# Fitting a minibinder to a MazG domain

How does a small protein grip a surface that mixes charged side chains, hydrophobic ones and exposed backbone? Each calls for different chemistry, and burying a polar group without a partner costs energy. Here that surface belonged to a MazG nucleotide pyrophosphohydrolase domain-containing protein from Eubacteriales, and the binder had 78 residues.

Target sequence: MEIRELVQKAHTNAREKGFWQDYDRALDLQNENNAIATRLMLIVSELSEALEALRKDDLDNFQEELADTAIRLADLSGGLGIDLEIEIIKKMEKNQNRPYKHGKQF

Starting binder: SLKEKIEALRQEIQALADEAAEETGSTETIPEAFMVGGHRVRVRGLKIDKNTSPEVKQKSIEFYDAAMQKVREFLAAQ

Co-folded model of the target and the binder:
Amino acid sequence: MEIRELVQKAHTNAREKGFWQDYDRALDLQNENNAIATRLMLIVSELSEALEALRKDDLDNFQEELADTAIRLADLSGGLGIDLEIEIIKKMEKNQNRPYKHGKQF
Amino acid sequence: SLKEKIEALRQEIQALADEAAEETGSTETIPEAFMVGGHRVRVRGLKIDKNTSPEVKQKSIEFYDAAMQKVREFLAAQ
């Protein structure tokens, strides 16, 4: 599955289930940033669940939470009209050209 | 100017949404925004919910894909 396909499928499903109505109302009022911030925190929540799964040695749930994280990120990208695939490609090319560690541990 | 180019892009995307709405007989719209070089390009797109017919859903997907292609072409030209 290509990233663009993941984005399209994740976002269409979320809209069909009514998960973007709060964003749509906020966007009509040009104050959508809180709805975006909520979705960023839901992504953080999935990562927190992945961390908890790792602490419990529940690797099946850990893998599932990583998938949930990817799906939420794809959905968010679709809802904001971001071409996540091209942004990833651009960043990967940039990263390949940077110096070793670039003054950072990671 | 970049402001004028962004407005022209918005109008192109809105025209795609209007064509999809006309082809499906759809009268309900939602706000949509596209992130273009640090700008939010705002249009009215087709409403999708649990009651939306498969034909309208497909046209909405086609609109979105065409709009994203316009955004990609715009950014490539910058």

All structures and binding effects here were computed, not measured. Mutations were always in the binder, and each variant was built on and compared with the reference, the best design up to that point.

## Pro31Met and Arg40His

Pro31, on the binder's first strand, rested against target Asp24, Leu27 and Asp28. Arg40, on the second, formed a salt bridge with target Glu32 and a hydrogen bond with target Asn33.

This variant was predicted to bind worse, and its placement was uncertain. Histidine is shorter than arginine and mostly neutral, so it may have lost the bridge, though replacing the rigid proline could also have mattered.

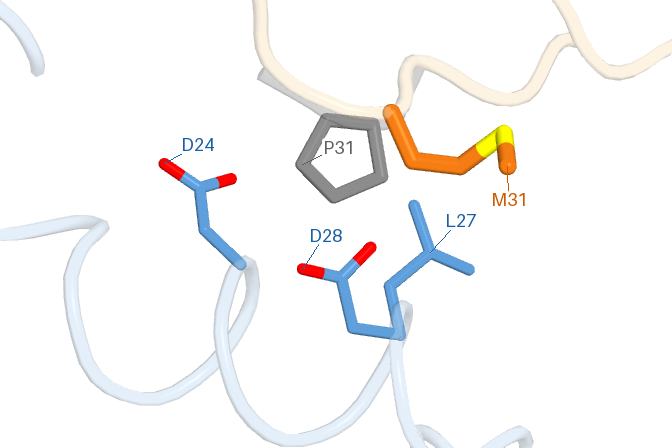
Pro31Met beside target Asp24, Leu27 and Asp28, with the old side chain gray, the new one orange and target residues blue. Only one of the repeated predictions is pictured each time, with dashes for its possible hydrogen bonds; the text goes by what most predictions agree on, which may be fewer bonds.

## Arg44Lys and Ile48Ser

Arg44, on the second strand, paired with target Asp28, while Ile48, in a loop, grazed target Arg15 and Glu16.

Predicted binding was lower, with no reliable bound structure. Lysine keeps the charge but lacks arginine's broad hydrogen-bonding head, and serine gives up hydrophobic surface. Either might have hurt.

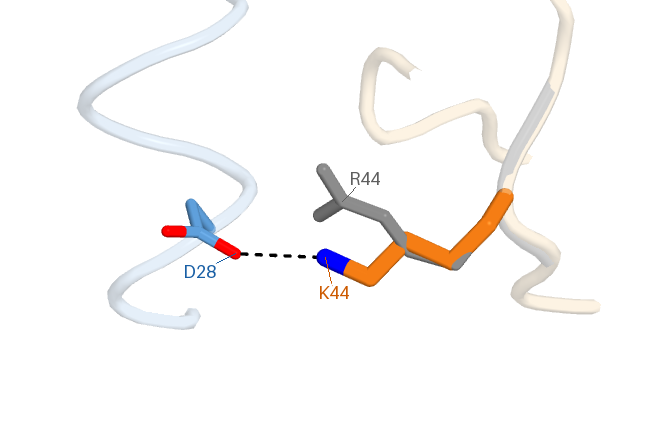
Arg44Lys with target Asp28.

## Phe34Tyr and Tyr64His

Phe34, on the first strand, lay against target Gly81. Tyr64, on the second helix, covered target Gly78 and hydrogen-bonded to its backbone.

The prediction showed essentially no change from the reference. Tyr34 kept the glycine contact, while His64 found no consistent partner, suggesting that Tyr64's hydrogen bond was dispensable.

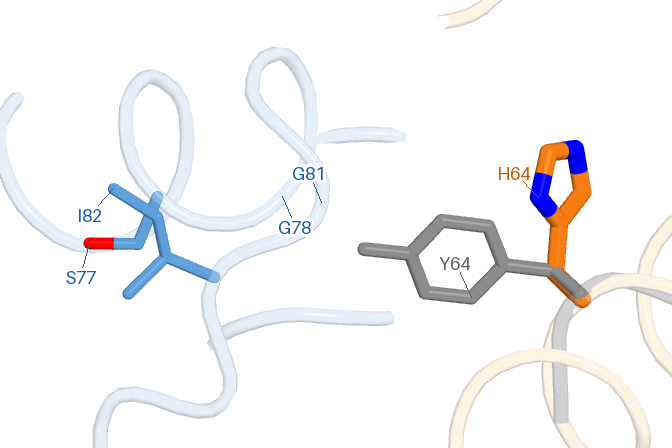
Tyr64His near target Ser77, Gly78, Gly81 and Ile82.

## Phe34Glu and Arg40Asn

Phe34 touched target Gly81, and Arg40 engaged target Glu32 and Asn33.

The interface was predicted to bind far worse, and the binder could not be placed with confidence. Exchanging a ring for an acid while removing a positive charge probably suited this acidic site poorly.

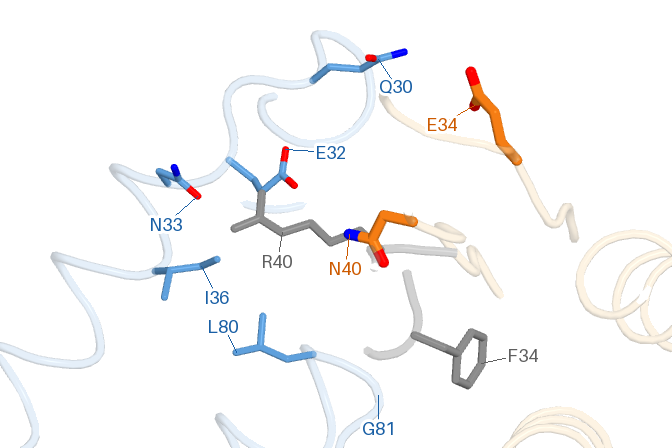
Arg40Asn and Phe34Glu, laid onto the earlier design's pose, near target Gln30, Glu32, Asn33, Ile36, Leu80 and Gly81.

## Arg40Tyr and Arg72Glu

Arg40 bridged to target Glu32. Arg72, on the second helix, bridged to target Asp83 but also sat near the like-charged target Arg4.

Computed binding fell, and no dependable arrangement emerged. Neither replacement could pair with an acid, and Glu72 may have repelled target Asp83.

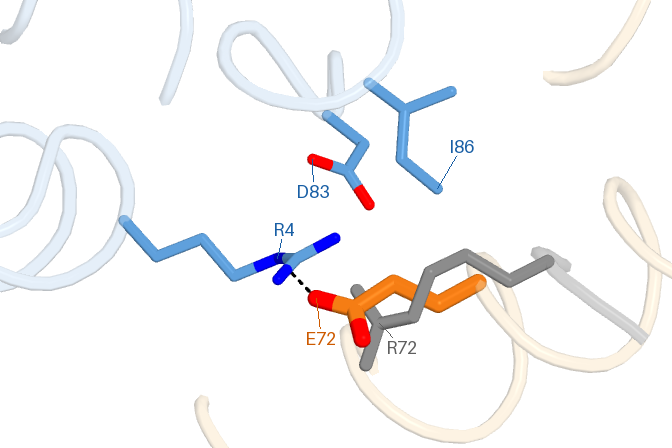
Arg72Glu with target Arg4, Asp83 and Ile86.

## Lys57Arg and Met68Arg

On the second helix, Lys57 formed a salt bridge with target Glu16, and Met68 lay across the target's Gly81, Ile82 and Asp83 loop.

The model registered a regression and left the binding geometry unresolved. Arginine's bulky charged head may have fitted poorly at either position.

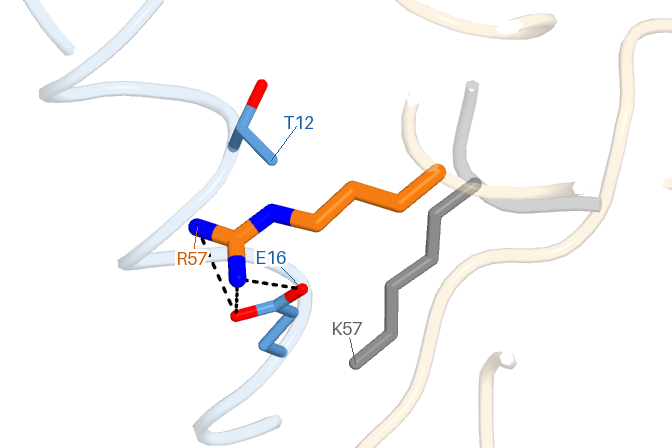
Lys57Arg with target Thr12 and Glu16.

## Tyr64Phe and Arg72Gln

Tyr64 hydrogen-bonded to the backbone of target Gly78, and Arg72 paired with target Asp83.

This variant was expected to bind about as well as the reference. Phe64 leaned on target Gln8, and Gln72 brushed target Asp83 and Ile86. Neither polar interaction seemed essential; relief from target Arg4's repulsion perhaps offset the lost bridge.

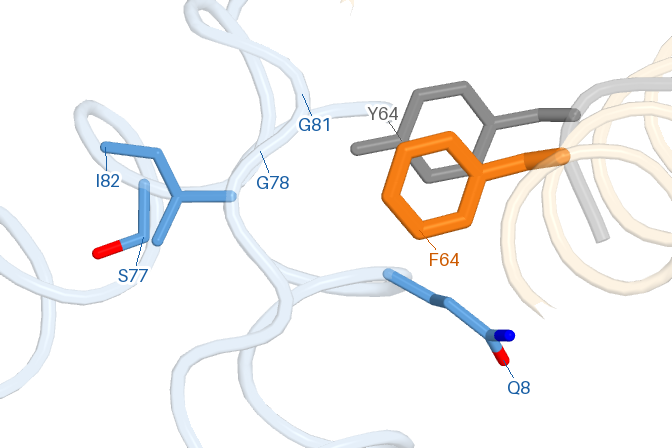
Tyr64Phe near target Gln8, Ser77, Gly78, Gly81 and Ile82.

## Glu32Tyr and Gly38Asn

The binder's Glu32, on the first strand, only skimmed target Leu27. Gly38, in a loop, had no lasting target contact.

Predicted binding was higher, and this became the reference. Tyr32 still only skimmed the leucine, Asn38 gained no partner, and binder Arg40 packed less against target Glu32. The contacts did not explain the gain, though shedding negative charge near an acidic surface may have helped.

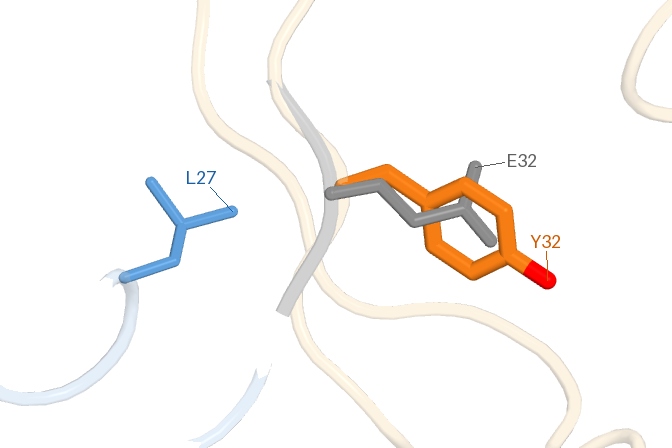
Glu32Tyr with target Leu27.

## Ile48Asn and Asp49Val

In the binder's loop, Ile48 now rested on target Glu16, while Asp49 lightly touched target Arg15 and Glu16.

The prediction was a step back. Asn48 lay against target Arg15, and Val49 grazed target Arg15 and Gln21. Binder Ile61 shifted from target Gln8 to Thr12, and binder Lys57 lost its bridge to target Glu16, a plausible source of the decline.

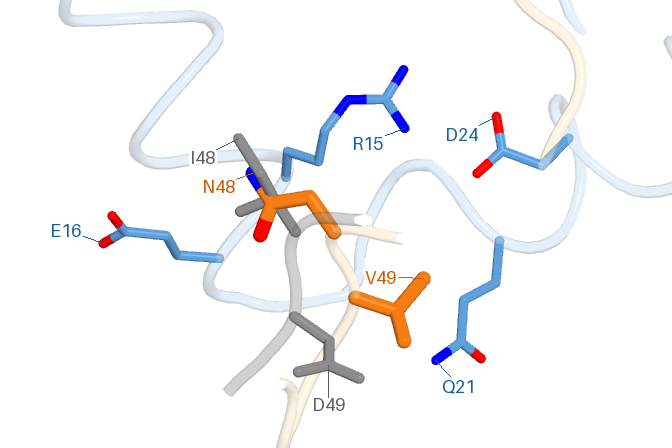
Ile48Asn and Asp49Val near target Arg15, Glu16, Gln21 and Asp24.

## Ile30Gln and Met68Gln

Ile30, on the first strand, made glancing contact with target Arg15 and Asp24. Met68 lay against target Gly81 and Asp83.

The modelled interface bound better, so both mutations were kept. Binder Gln30 packed and hydrogen-bonded with target Arg15, and Gln68 hydrogen-bonded to the backbone of target Gly81. Giving these polar groups partners apparently outweighed losing binder Met35's backbone bond to target Leu80.

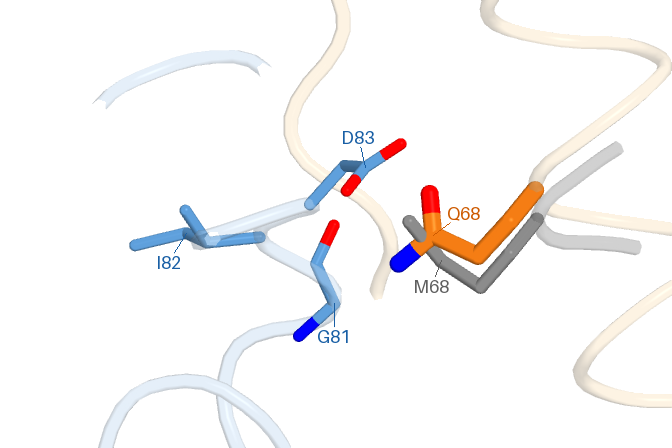
Met68Gln with target Gly81, Ile82 and Asp83.

## Ile48Val and Ile61Leu

Ile48 now sat against target Arg15, and Ile61, on the second helix, against target Gln8.

Computed binding was lower. Leu61 kept its contact, but the shorter Val48 scarcely reached the arginine, so looser packing may have been responsible.

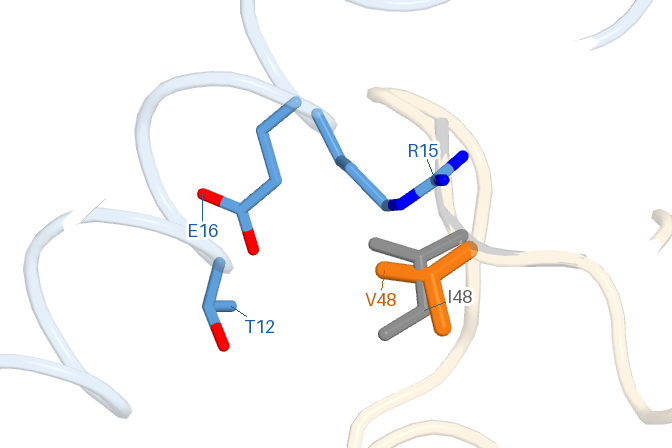
Ile48Val near target Thr12, Arg15 and Glu16.

## Tyr32Phe and Gln68Phe

Tyr32 grazed target Leu27, and Gln68 hydrogen-bonded to the backbone of target Gly81.

The prediction was a large regression. Phe32 still grazed the leucine, Phe68 covered target Gly81, Ile82 and Asp83, and binder Phe34 regained contact with target Gly81. The ring at 68 probably buried polar groups it could not satisfy, although Tyr32's lost hydroxyl could have contributed.

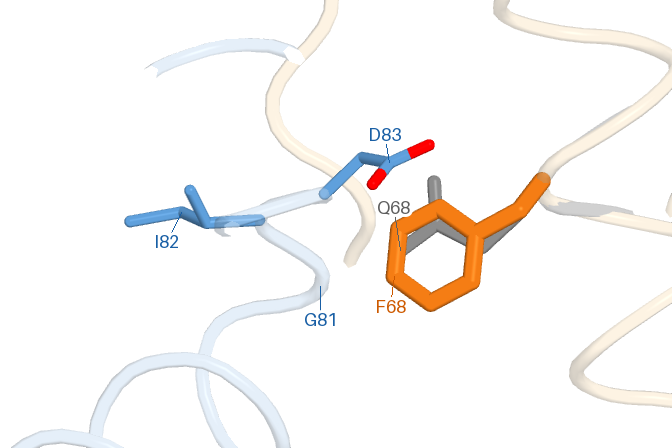
Gln68Phe with target Gly81, Ile82 and Asp83.

## Ile6Leu and Ala33Ile

Ile6, on the first helix, had no regular target contact. Ala33, on the first strand, touched target Leu27.

This variant was predicted to bind better and became the reference. Leu6 remained off the interface, while Ile33 reached target Leu27 and Leu80 and formed a backbone hydrogen bond with target Gly81. Binder Met35 recovered its bond to target Leu80, and binder Phe34 and Gln68 packed against target Gly81 and Asp83, respectively. Binder Lys50 lost a backbone bond to target Glu16. Fuller hydrophobic packing likely seated the strand better, though Ile33 was not tested alone.

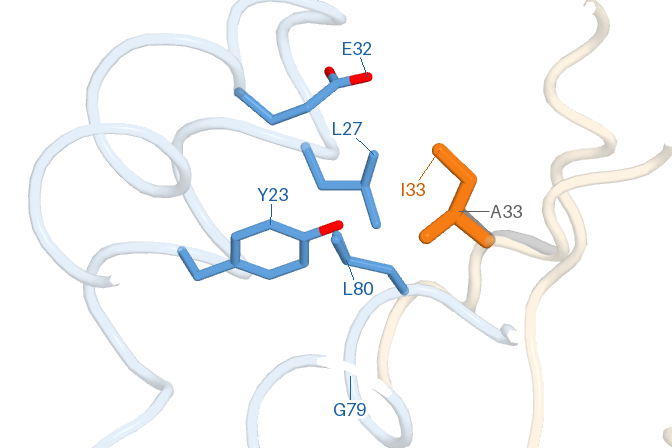
Ala33Ile among target Tyr23, Leu27, Glu32, Gly79 and Leu80.

## Pro54Glu and Tyr64Asp

Pro54, on the second helix, had no stable target partner, while Tyr64 covered target Gly78.

Predicted binding dropped sharply. Glu54 sat near the like-charged target Glu16, and Asp64 only brushed target Gln8, which gained a hydrogen bond from binder Asp65. Charge repulsion and the missing ring may have compounded each other.

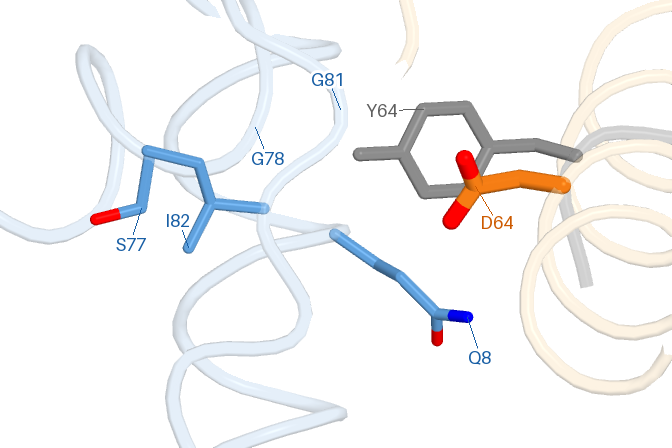
Tyr64Asp near target Gln8, Ser77, Gly78, Gly81 and Ile82.

## Ser60Asn and Tyr64Asp

Ser60, also on the second helix, made no persistent target contact. Tyr64 packed and hydrogen-bonded at target Gly78.

The model again showed a regression. Asn60 found no partner, while Asp64 grazed target Gln8 and binder Asp65 bonded to it. Since histidine and phenylalanine had been tolerated at 64, a small acid seemed a poorer substitute than another ring.

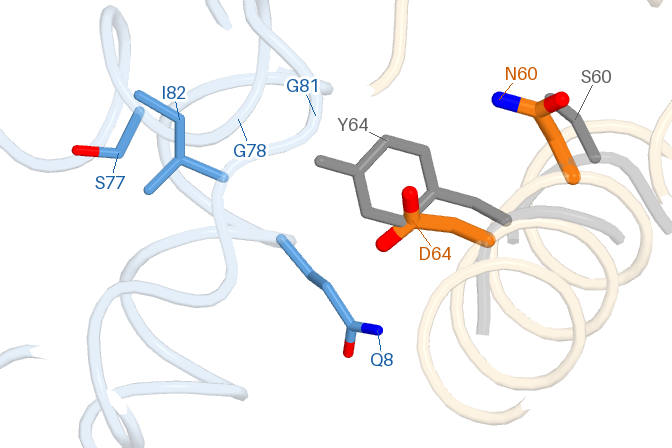
Tyr64Asp and Ser60Asn near target Gln8, Ser77, Gly78, Gly81 and Ile82.

## Ser60Asn and Gln69Glu

Neither Ser60 nor Gln69, both on the second helix, consistently touched the target.

The variant was predicted to bind worse. Neither replacement engaged the target, and binder Asp65 again bonded to target Gln8. The contacts left this loss unexplained.

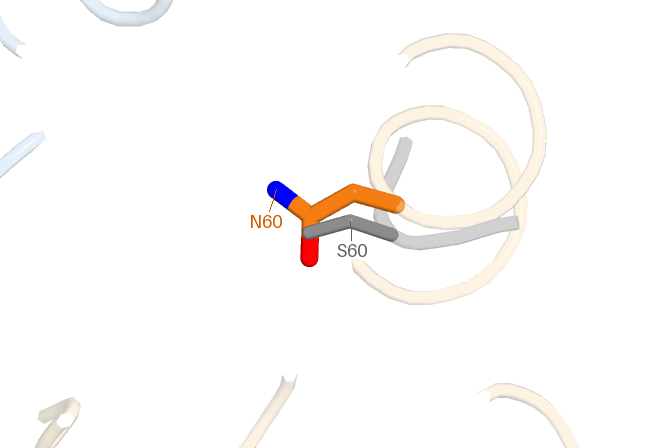
Ser60Asn, with no target residue close enough to draw.

## Pro54Glu and Ser60Asn

Pro54 and Ser60 both lacked lasting target contacts.

Computed binding was lower. Asn60 stayed unpartnered and Glu54 again neared target Glu16, although binder Lys50 and Asp65 gained hydrogen bonds to target Glu16 and Gln8, respectively. Repulsion was plausible, but Asn60 also appeared only in losing variants.

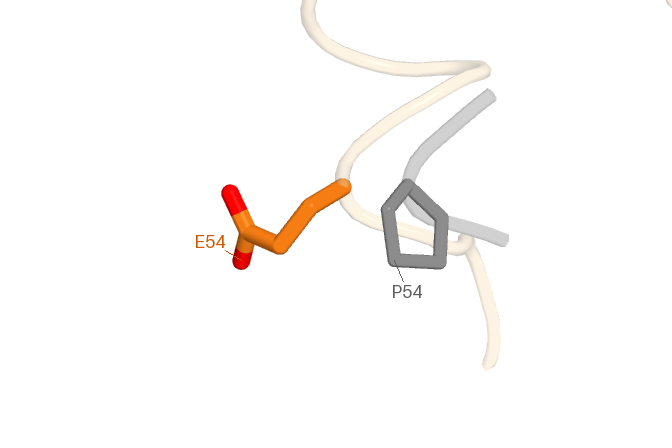
Pro54Glu, with no target residue near enough to be shown.

## What this target wants

The best design carried Ile6Leu, Ile30Gln, Glu32Tyr, Ala33Ile, Gly38Asn and Met68Gln. It was predicted to bind far better than the starting design, with a confidently modelled interface.

Final binder: SLKEKLEALRQEIQALADEAAEETGSTETQPYIFMVGNHRVRVRGLKIDKNTSPEVKQKSIEFYDAAQQKVREFLAAQ

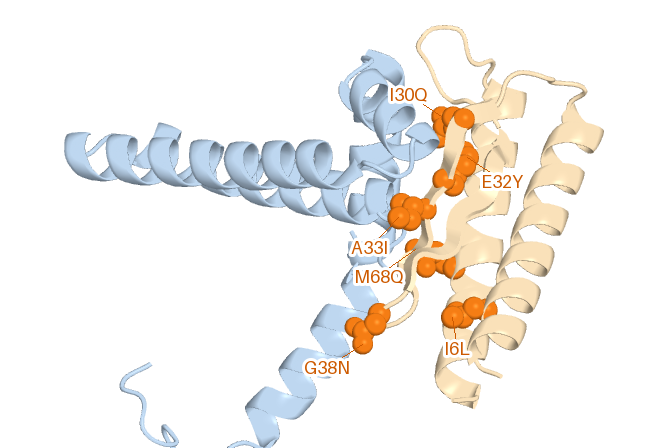
The final complex, with the target pale blue, the binder pale orange and side chains changed from the start as orange spheres.

The predictions favored a first strand with Pro31 against target Leu27, hydrophobic Ile33 and Met35 against target Leu80, an aromatic ring at 34, and backbone hydrogen bonds to target Leu80 and Gly81. They favored glutamine at binder positions 30 and 68, partnering target Arg15 and the Gly81 backbone.

Around that core, the preferred design kept Arg40 and Arg42 facing target Glu32, Arg44 facing target Asp28, and Lys57 facing target Glu16. It retained isoleucine at binder positions 48 and 61 and a ring at 64, while 72 tolerated glutamine.

The predictions argued against replacing Arg40, shortening Ile48, putting arginine or phenylalanine at 68, and adding Asn60 or acids at binder positions 34, 54, 64, 69 or 72. Because every mutation came with a partner, these preferences remain inferences.